Swaps in a nanobody against a Corynebacterium protein

The target was a Halobacterial output domain-containing protein from Corynebacterium, possibly just one domain of it. The site comprised loops, short helical stretches and strands, mixing acidic and hydrophobic side chains.

Target sequence: MTAEPTESSAELPASISGYSDEAKSDMAEDNLSEADIQGVLDAAHDGRAEVEFDDGHFELEFEDIDVDITPDGMVLEADR

Starting nanobody: QVKLQESGGGLVQPGGSLRLSCASSVPLSSLARMGWYRQAPGKQRELVAGIFKKGFTFYADSVKGRFTISRDDAKNTVFLQMNSLTTEDTAVYYCNAILRDDDDYDDYWGQGTQVTVSS

Predicted structure:
């Protein structure tokens, strides 16, 4: 049986695959490191972060850091 | 308090399947996320799969494509369907639930159920 996506089958990325130009700019502006962003993704995996899915990407919030990330692991935005 | 009761573990041959269940004492809609973790002898506990209140999922790379997490809100139960099992899947499997309250969260754990994959 082939598993097919359903409307509730959006899947969190297992790892970060990259950072957009906007995300890099945001991180520099808000003094966020790649380790900080990884920490938010790790918290999301363990259920410690708030997780929403909207407009084709996840919105993660952990310890006042907001991260927008696609299912492929591309970080779109990050701020504090 | 949230009480979690796992069931469905057992002995299975390589290539076999098992379906784990985790019954919750509270409605699943009141929980932010439920997850399955496992701990093999001599190893640290690892996250296997998770399912969020709105239905988003997470799978560890080692189980992706073989395991499926699902939920039945009417039965207050989360399931883990485990297919194509190998000896590397032998572990105690724990159900976890996250209850979020304002800015904090509490996590709750079941007692675990043993899965043994052996010929």
């Amino acid at each position: 049986m082939t598993a097919e996506p359903t409307e509730s089958s959006a899947e969190l990325p297992a790892s970060i695959s990259g950072y957009s130009d906007e995300a890099k700019s945001d991180m520099a502006e808000d003094n966020l490191s790649e380790a900080d962003i990884q920490g938010v993704l790790d918290a999301a995996h363990d259920g410690r972060a708030e997780v929403e899915f909207d407009d084709g990407h996840f919105e993660l919030e952990f310890e006042d850091i907001d991260v927008d990330i696609t299912p492929d692991g591309m970080v779109l935005e990050a701020d504090r | 308090q949230v009480k979690l009761q796992e069931s469905g573990g057992g002995l299975v041959q390589p290539g076999g399947s098992l379906r784990l269940s985790c019954a919750s004492s509270v409605p699943l809609s009141s929980l932010a996320r439920m997850g399955w973790y496992r701990q093999a002898p001599g190893k640290q506990r690892e996250l296997v799969a998770g399912i969020f209140k709105k239905g988003f999922t997470f799978y560890a790379d080692s189980v992706k494509g073989r395991f499926t997490i699902s939920r039945d809100d009417a039965k207050n139960t989360v399931f883990l369907q485990m297919n194509s099992l190998t000896t590397e899947d032998t572990a105690v499997y724990y159900c976890n639930a996250i209850l979020r309250d304002d800015d904090d969260y509490d996590d709750y754990w079941g007692q675990g159920t043993q899965v043994t994959v052996s010929s």

All structures and binding effects came from computation, not measurement. Residues are numbered sequentially along each chain, not by an antibody scheme. Every swap was made in the nanobody, on the best design so far, called the reference.

Trial 1 changed phenylalanine 52 to tyrosine and glycine 55 to serine, both in CDR2. Phe52 had packed against target Leu12 and Val51, while Gly55 grazed target Ser8. Per the model, the pair probably impaired recognition severely. No reliable pose emerged. A hydroxyl may suit that hydrophobic patch poorly, or the loop may need glycine's flexibility.

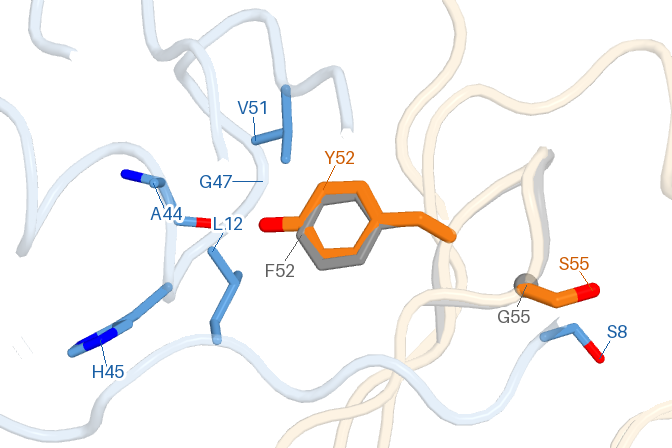
Phenylalanine 52 to tyrosine and glycine 55 to serine, overlaid on the reference pose near target Ser8, Leu12 and Val51, with old side chains gray, new ones orange and target residues blue. Here and below, any dashes link polar atoms that lie close in one sampled model; the text follows the consensus of the predictions, so the two can differ.

Trial 2 changed arginine 100 to glutamate and tyrosine 105 to arginine in CDR3. Arg100 had hydrogen-bonded to the target backbone from Gly47 to Ala49 and touched Glu50; Tyr105 lay against target Arg48. Predicted affinity was badly compromised, and the placement was uncertain. Either new residue could have been repelled by a like charge.

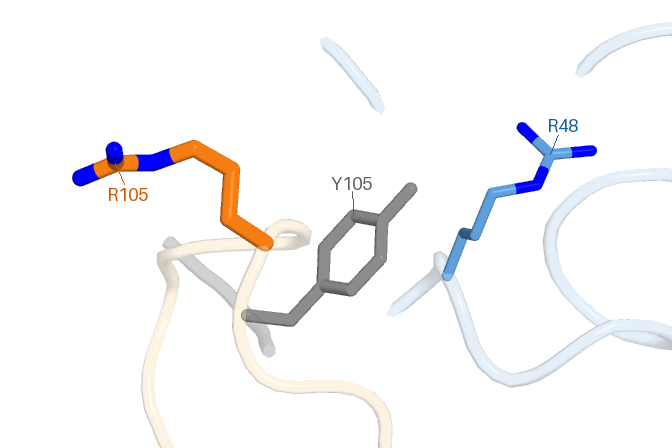
Tyrosine 105 to arginine, overlaid beside target Arg48.

Trial 3 changed glycine 55 to serine and threonine 57 to serine. Gly55 had brushed target Ser8, and Thr57's backbone bonded to that of target Ala10 and Leu12. Binding was expected to be far weaker, with no dependable pose. Serine can make the same backbone bonds, so altered loop shape was a possible cause.

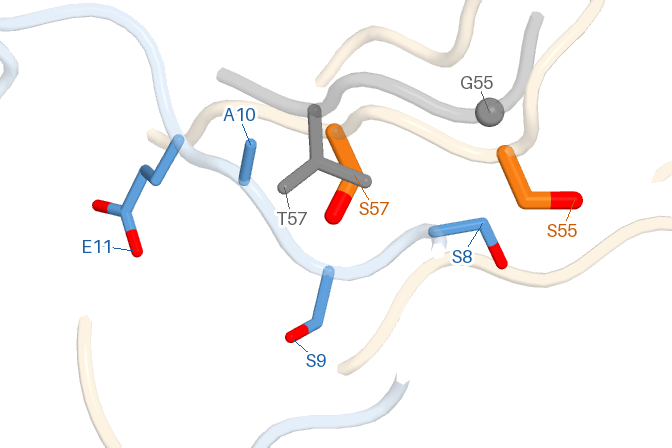
Both serine swaps, at 55 and 57, overlaid near target Ser8 through Glu11.

Trial 4 changed phenylalanine 56 to arginine, replacing a CDR2 ring that rested on the target's Val51, Glu52, Phe53 and Phe58. The result was predicted to be a much looser binder than the reference. It found no convincing pose, perhaps because a charged chain covers this largely hydrophobic surface poorly.

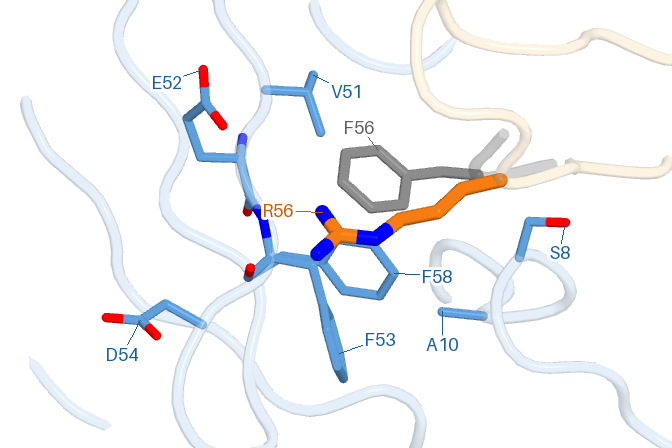
Phenylalanine 56 to arginine, overlaid near target Val51, Phe53 and Phe58.

Trial 5 changed arginine 33 to leucine in CDR1. Arg33 had bonded to the backbone of target His45 and packed against Asp46 and Gly47. In the model, this probably impaired recognition. Leu33 only skimmed that stretch, and the nanobody also lost Phe58's contact with target Ala14 and Arg100's bond to target Arg48. Leucine apparently fitted this polar edge poorly.

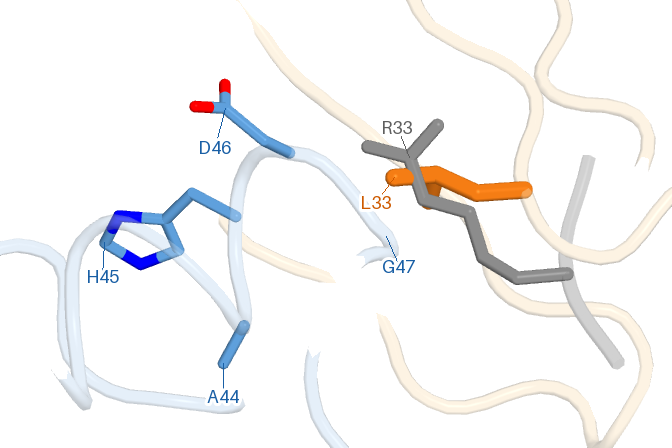
Arginine 33 to leucine beside target Ala44 through Gly47.

Trial 6 changed phenylalanine 52 to isoleucine at the contact with target Leu12 and Val51. Computed affinity fell sharply, and no pose could be trusted. Hydrophobicity alone seemed insufficient without the ring's reach and shape.

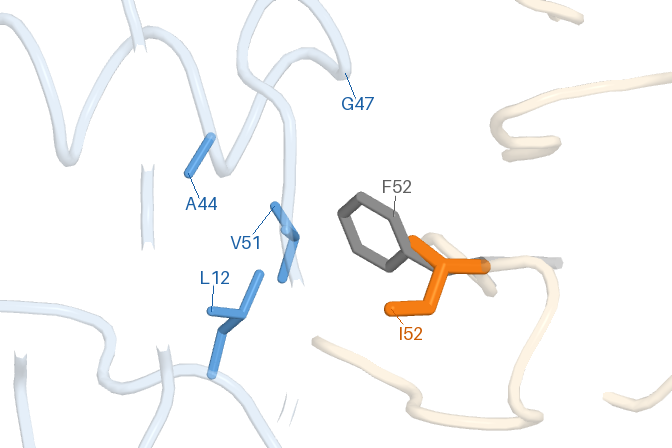
Phenylalanine 52 to isoleucine, overlaid near target Leu12 and Val51.

Trial 7 changed phenylalanine 52 to leucine and arginine 100 to lysine, altering the contacts with target Leu12 and Val51 and with the Gly47 to Glu50 stretch. Binding was predicted to be much weaker, with no settled pose. Leucine is smaller and lysine offers fewer hydrogen-bond donors; either could have mattered.

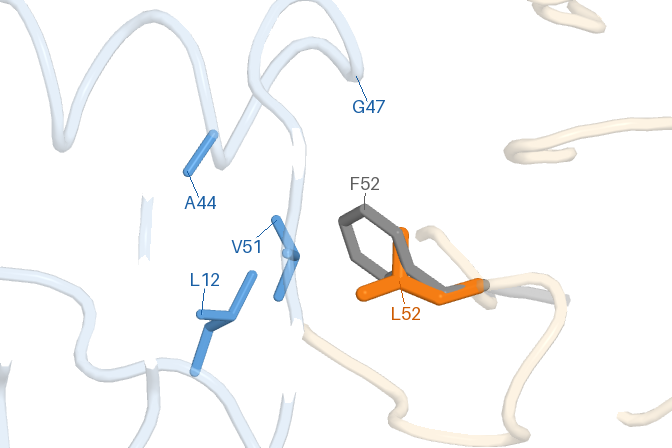
Phenylalanine 52 to leucine, overlaid near target Leu12, Gly47 and Val51.

Trial 8 changed phenylalanine 52 to valine and arginine 100 to phenylalanine, affecting the same target contacts. The modelled binder was far looser than the reference and could not be placed reliably. Reduced packing at 52 and lost side-chain hydrogen bonding at 100 were both plausible causes.

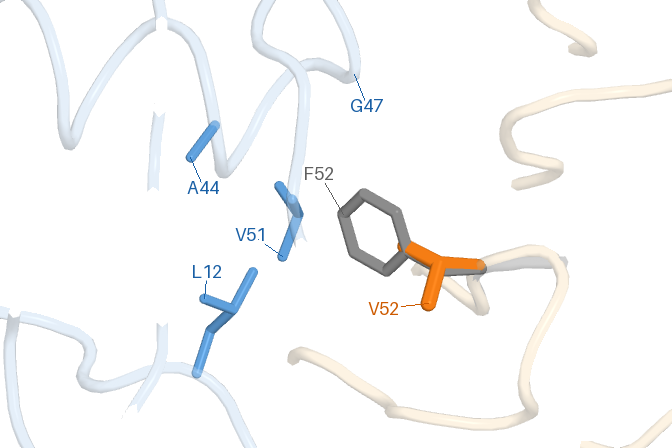
Phenylalanine 52 to valine, overlaid near target Leu12 and Val51.

Trial 9 changed isoleucine 98 to proline in CDR3, where isoleucine had leaned on target Gly47. Per the model, recognition probably suffered greatly. No credible pose remained. Proline restricts the backbone and lacks an amide hydrogen, so it may have distorted the loop's base.

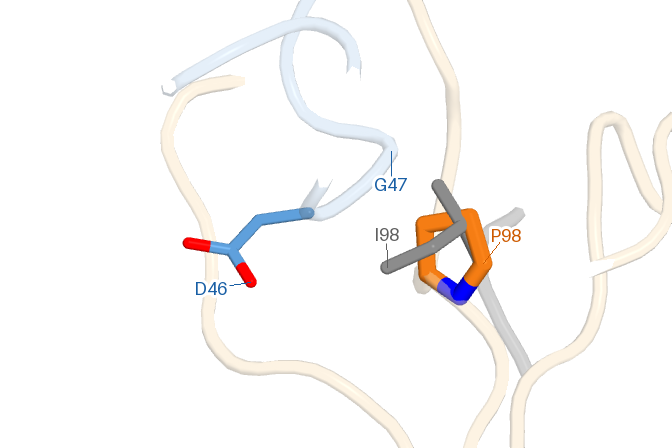
Isoleucine 98 to proline, overlaid near target Asp46 and Gly47.

Trial 10 changed phenylalanine 58 to leucine in CDR2. The ring had touched target Leu12, Ala14 and His45. Predicted affinity was heavily compromised, and the pose was doubtful. Leucine was probably too small to span those residues.

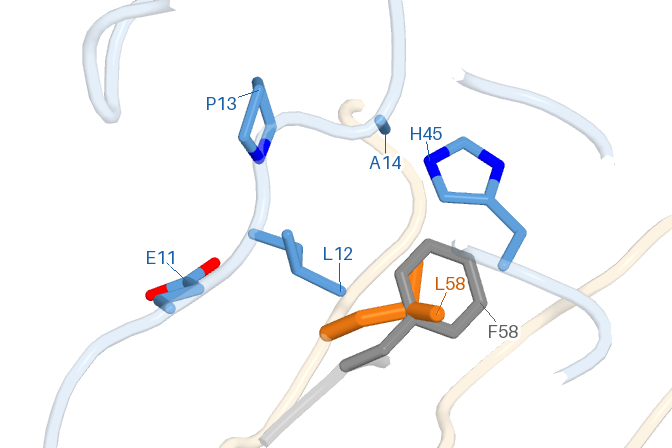
Phenylalanine 58 to leucine near target Leu12, Ala14 and His45.

Trial 11 changed phenylalanine 56 to leucine, over the target's Val51 to Phe53 strand and its Phe58. Binding was expected to weaken greatly, and no firm pose appeared. Together with the arginine result, this suggested a need for a broad aromatic face.

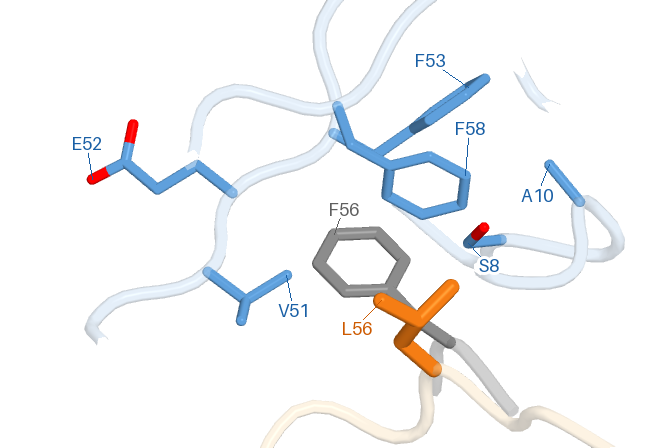
Phenylalanine 56 to leucine near target Val51, Phe53 and Phe58.

Trial 12 changed alanine 32 to asparagine, at a CDR1 position with no lasting target contact. The result was predicted to be a tighter binder and became the reference. Asn32 made no steady contact either, and Arg100 lost its backbone bond to target Gly47. The contacts did not explain the gain.

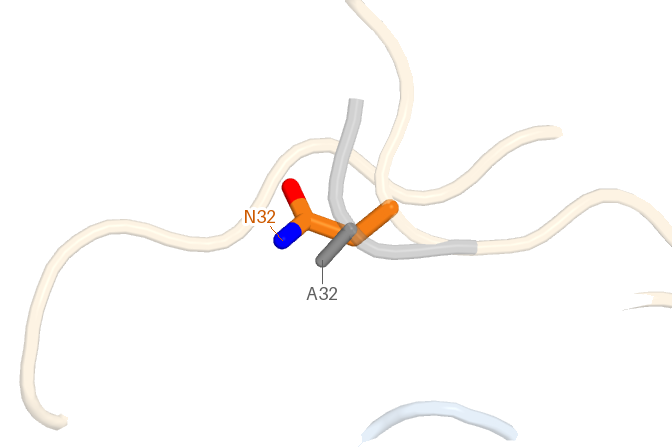
Alanine 32 to asparagine, with no target residue close enough to draw.

Trial 13 changed arginine 100 to tyrosine. In the new reference, Arg100 bonded to the backbone of target Arg48. The model indicated that this probably impaired recognition. Tyr100 bonded to the backbone of target Gly47 and Ala49 and packed against Gly47, but these contacts may not have offset losing a positive charge near target Glu50.

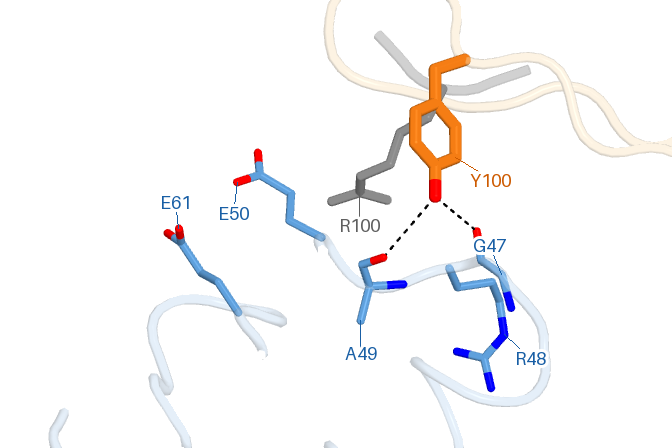
Arginine 100 to tyrosine beside target Gly47 through Glu50.

Trial 14 changed phenylalanine 56 to tyrosine, on the patch formed by the target's Val51, Glu52, Phe53 and Phe58. Predicted affinity improved, and the swap joined Asn32 in the reference. Tyr56 kept that packing, reached target Glu7 and hydrogen-bonded to the backbone of target Phe53, while the nanobody's Lys54 gained packing against target Glu52. The hydroxyl likely added an anchor without sacrificing the ring.

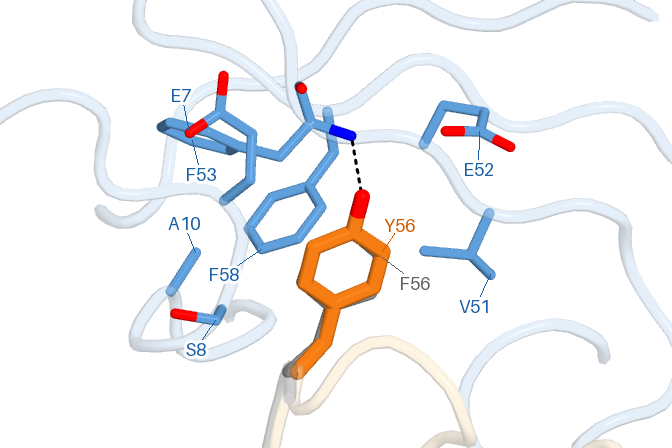
Phenylalanine 56 to tyrosine near target Glu7, Val51, Phe53 and Phe58.

Trial 15 changed arginine 33 to lysine. Arg33 now bonded to the backbone of target His45 and Asp46 and packed against Asp46 and Gly47. Binding was computed to be far weaker. Lys33 kept the His45 bond and Asp46 packing but left Gly47. Although the nanobody's Arg100 gained a bond to target Arg48, its Phe52 lost target Gly47 and Val51, and its Asp107 lost a salt bridge to Arg48. Charge alone apparently could not hold this region together.

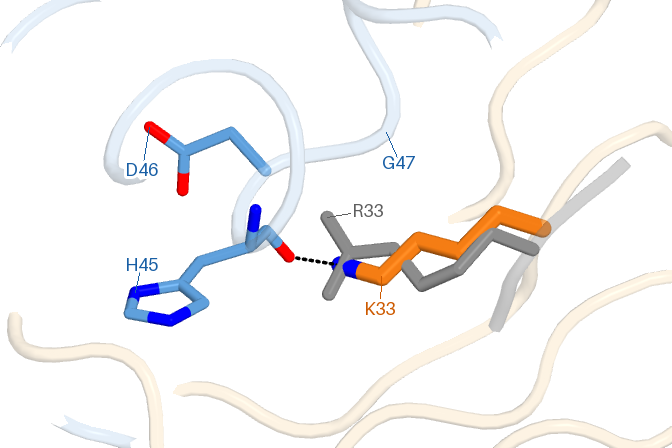
Arginine 33 to lysine beside target His45, Asp46 and Gly47.

Trial 16 changed phenylalanine 58 to leucine and tyrosine 105 to phenylalanine. The former had touched target Leu12, Ala14 and His45; the latter lay on target Arg48 and bonded to its backbone. The predicted binder was much looser, without a reliable pose. Leu58 alone had been damaging earlier, so the cost of removing the hydroxyl was unclear.

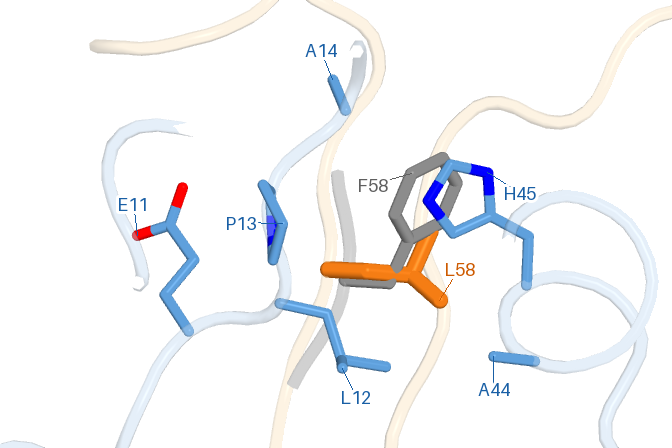
Phenylalanine 58 to leucine near target Leu12, Ala14 and His45.

Trial 17 changed phenylalanine 52 to leucine and phenylalanine 58 to leucine. Both rings had touched target Leu12, the first also Gly47 and Val51, the second Ala14 and His45. Per the model, recognition was probably impaired. Leu52 kept Leu12 and Val51, while Leu58 kept only His45. Polar contacts rearranged: the nanobody's Tyr37 lost its bond to target Asp46, for example, and its Arg33 gained a salt bridge there. Thinner packing likely hurt, though why the loss was milder than in other Leu58 variants was unexplained.

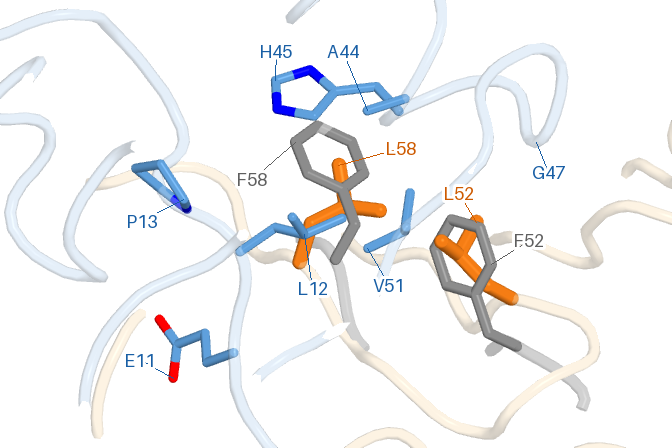
Both leucine swaps, at 52 and 58, near target Leu12, His45 and Val51.

Trial 18 changed arginine 33 to histidine and methionine 34 to valine. Arg33 had engaged target His45 through Gly47, while Met34 had no steady target contact. Predicted affinity improved, and both swaps entered the reference. His33 simply packed against Gly47, and Val34 made no lasting contact. A flat ring may suit the exposed glycine better than leucine or lysine did, or valine may have adjusted the loop's support; neither swap was tested alone.

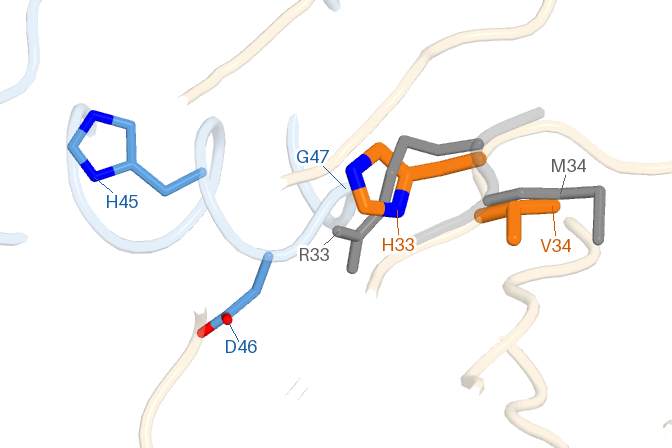
Arginine 33 to histidine and methionine 34 to valine near target His45 through Gly47.

Trial 19 changed tyrosine 56 to arginine and threonine 57 to tyrosine. Tyr56 had covered the patch around target Phe53 and bonded to that residue's backbone, while Thr57 paired with the backbone of target Ala10 and Leu12. Binding was expected to be far weaker, and no trustworthy pose resulted. Losing the ring at 56 could have sufficed, as in trial 4.

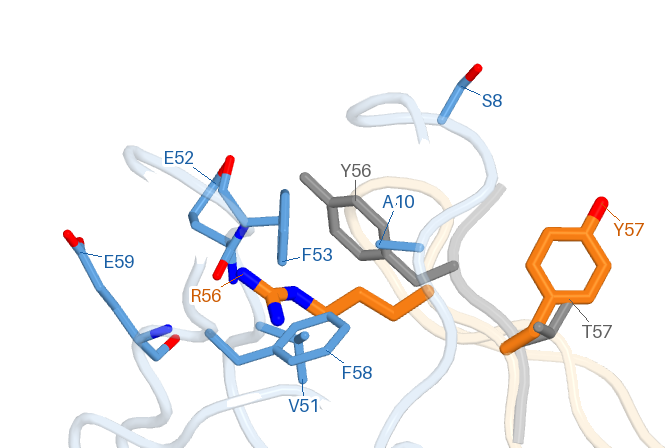
Tyrosine 56 to arginine and threonine 57 to tyrosine, overlaid near target Ala10, Val51 and Phe53.

The best design came from trial 18 and carried Asn32, His33, Val34 and Tyr56. It was predicted to bind far better than the start, with a confidently modelled interface.

Final nanobody: QVKLQESGGGLVQPGGSLRLSCASSVPLSSLNHVGWYRQAPGKQRELVAGIFKKGYTFYADSVKGRFTISRDDAKNTVFLQMNSLTTEDTAVYYCNAILRDDDDYDDYWGQGTQVTVSS

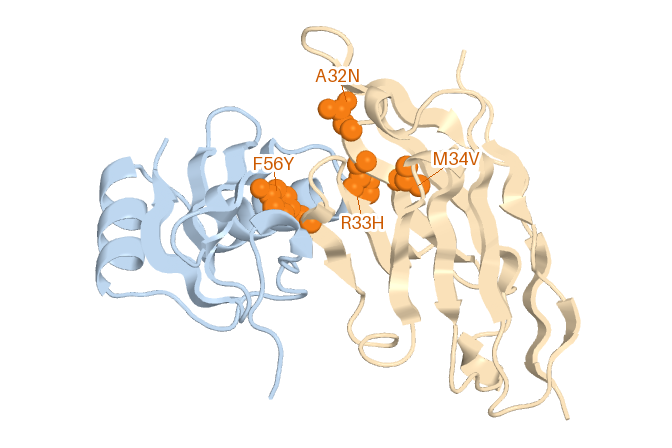
The final complex, with the target pale blue, the nanobody pale orange and changed side chains as orange spheres.

Overall, the predictions favored an aromatic CDR2: phenylalanine at 52 against target Leu12, Gly47 and Val51, phenylalanine at 58 against target Leu12, Ala14 and His45, and tyrosine at 56 to cover the Phe53 patch and bond to its backbone. Between the rings, Gly55 and the backbone-pairing Thr57 were best left alone. In CDR1, the predictions favored Asn32, and His33 together with Val34.

Complementary charges surrounded this core, with the nanobody's Lys54, Lys64, Arg100 and Asp107 meeting target Glu52, Glu11, Glu50 and Arg48, respectively. Of these, only Arg100 was varied, and no variant replacing it was preferred. The nanobody's Tyr105 also lay on target Arg48, and its untested framework residues Tyr37, Leu47 and Tyr59 met target Asp46, His45 and Glu11. The predictions argued against aliphatic or charged replacements for the CDR2 rings, leucine or lysine at 33, proline at 98, and the paired CDR3 swaps that set like charges against the target.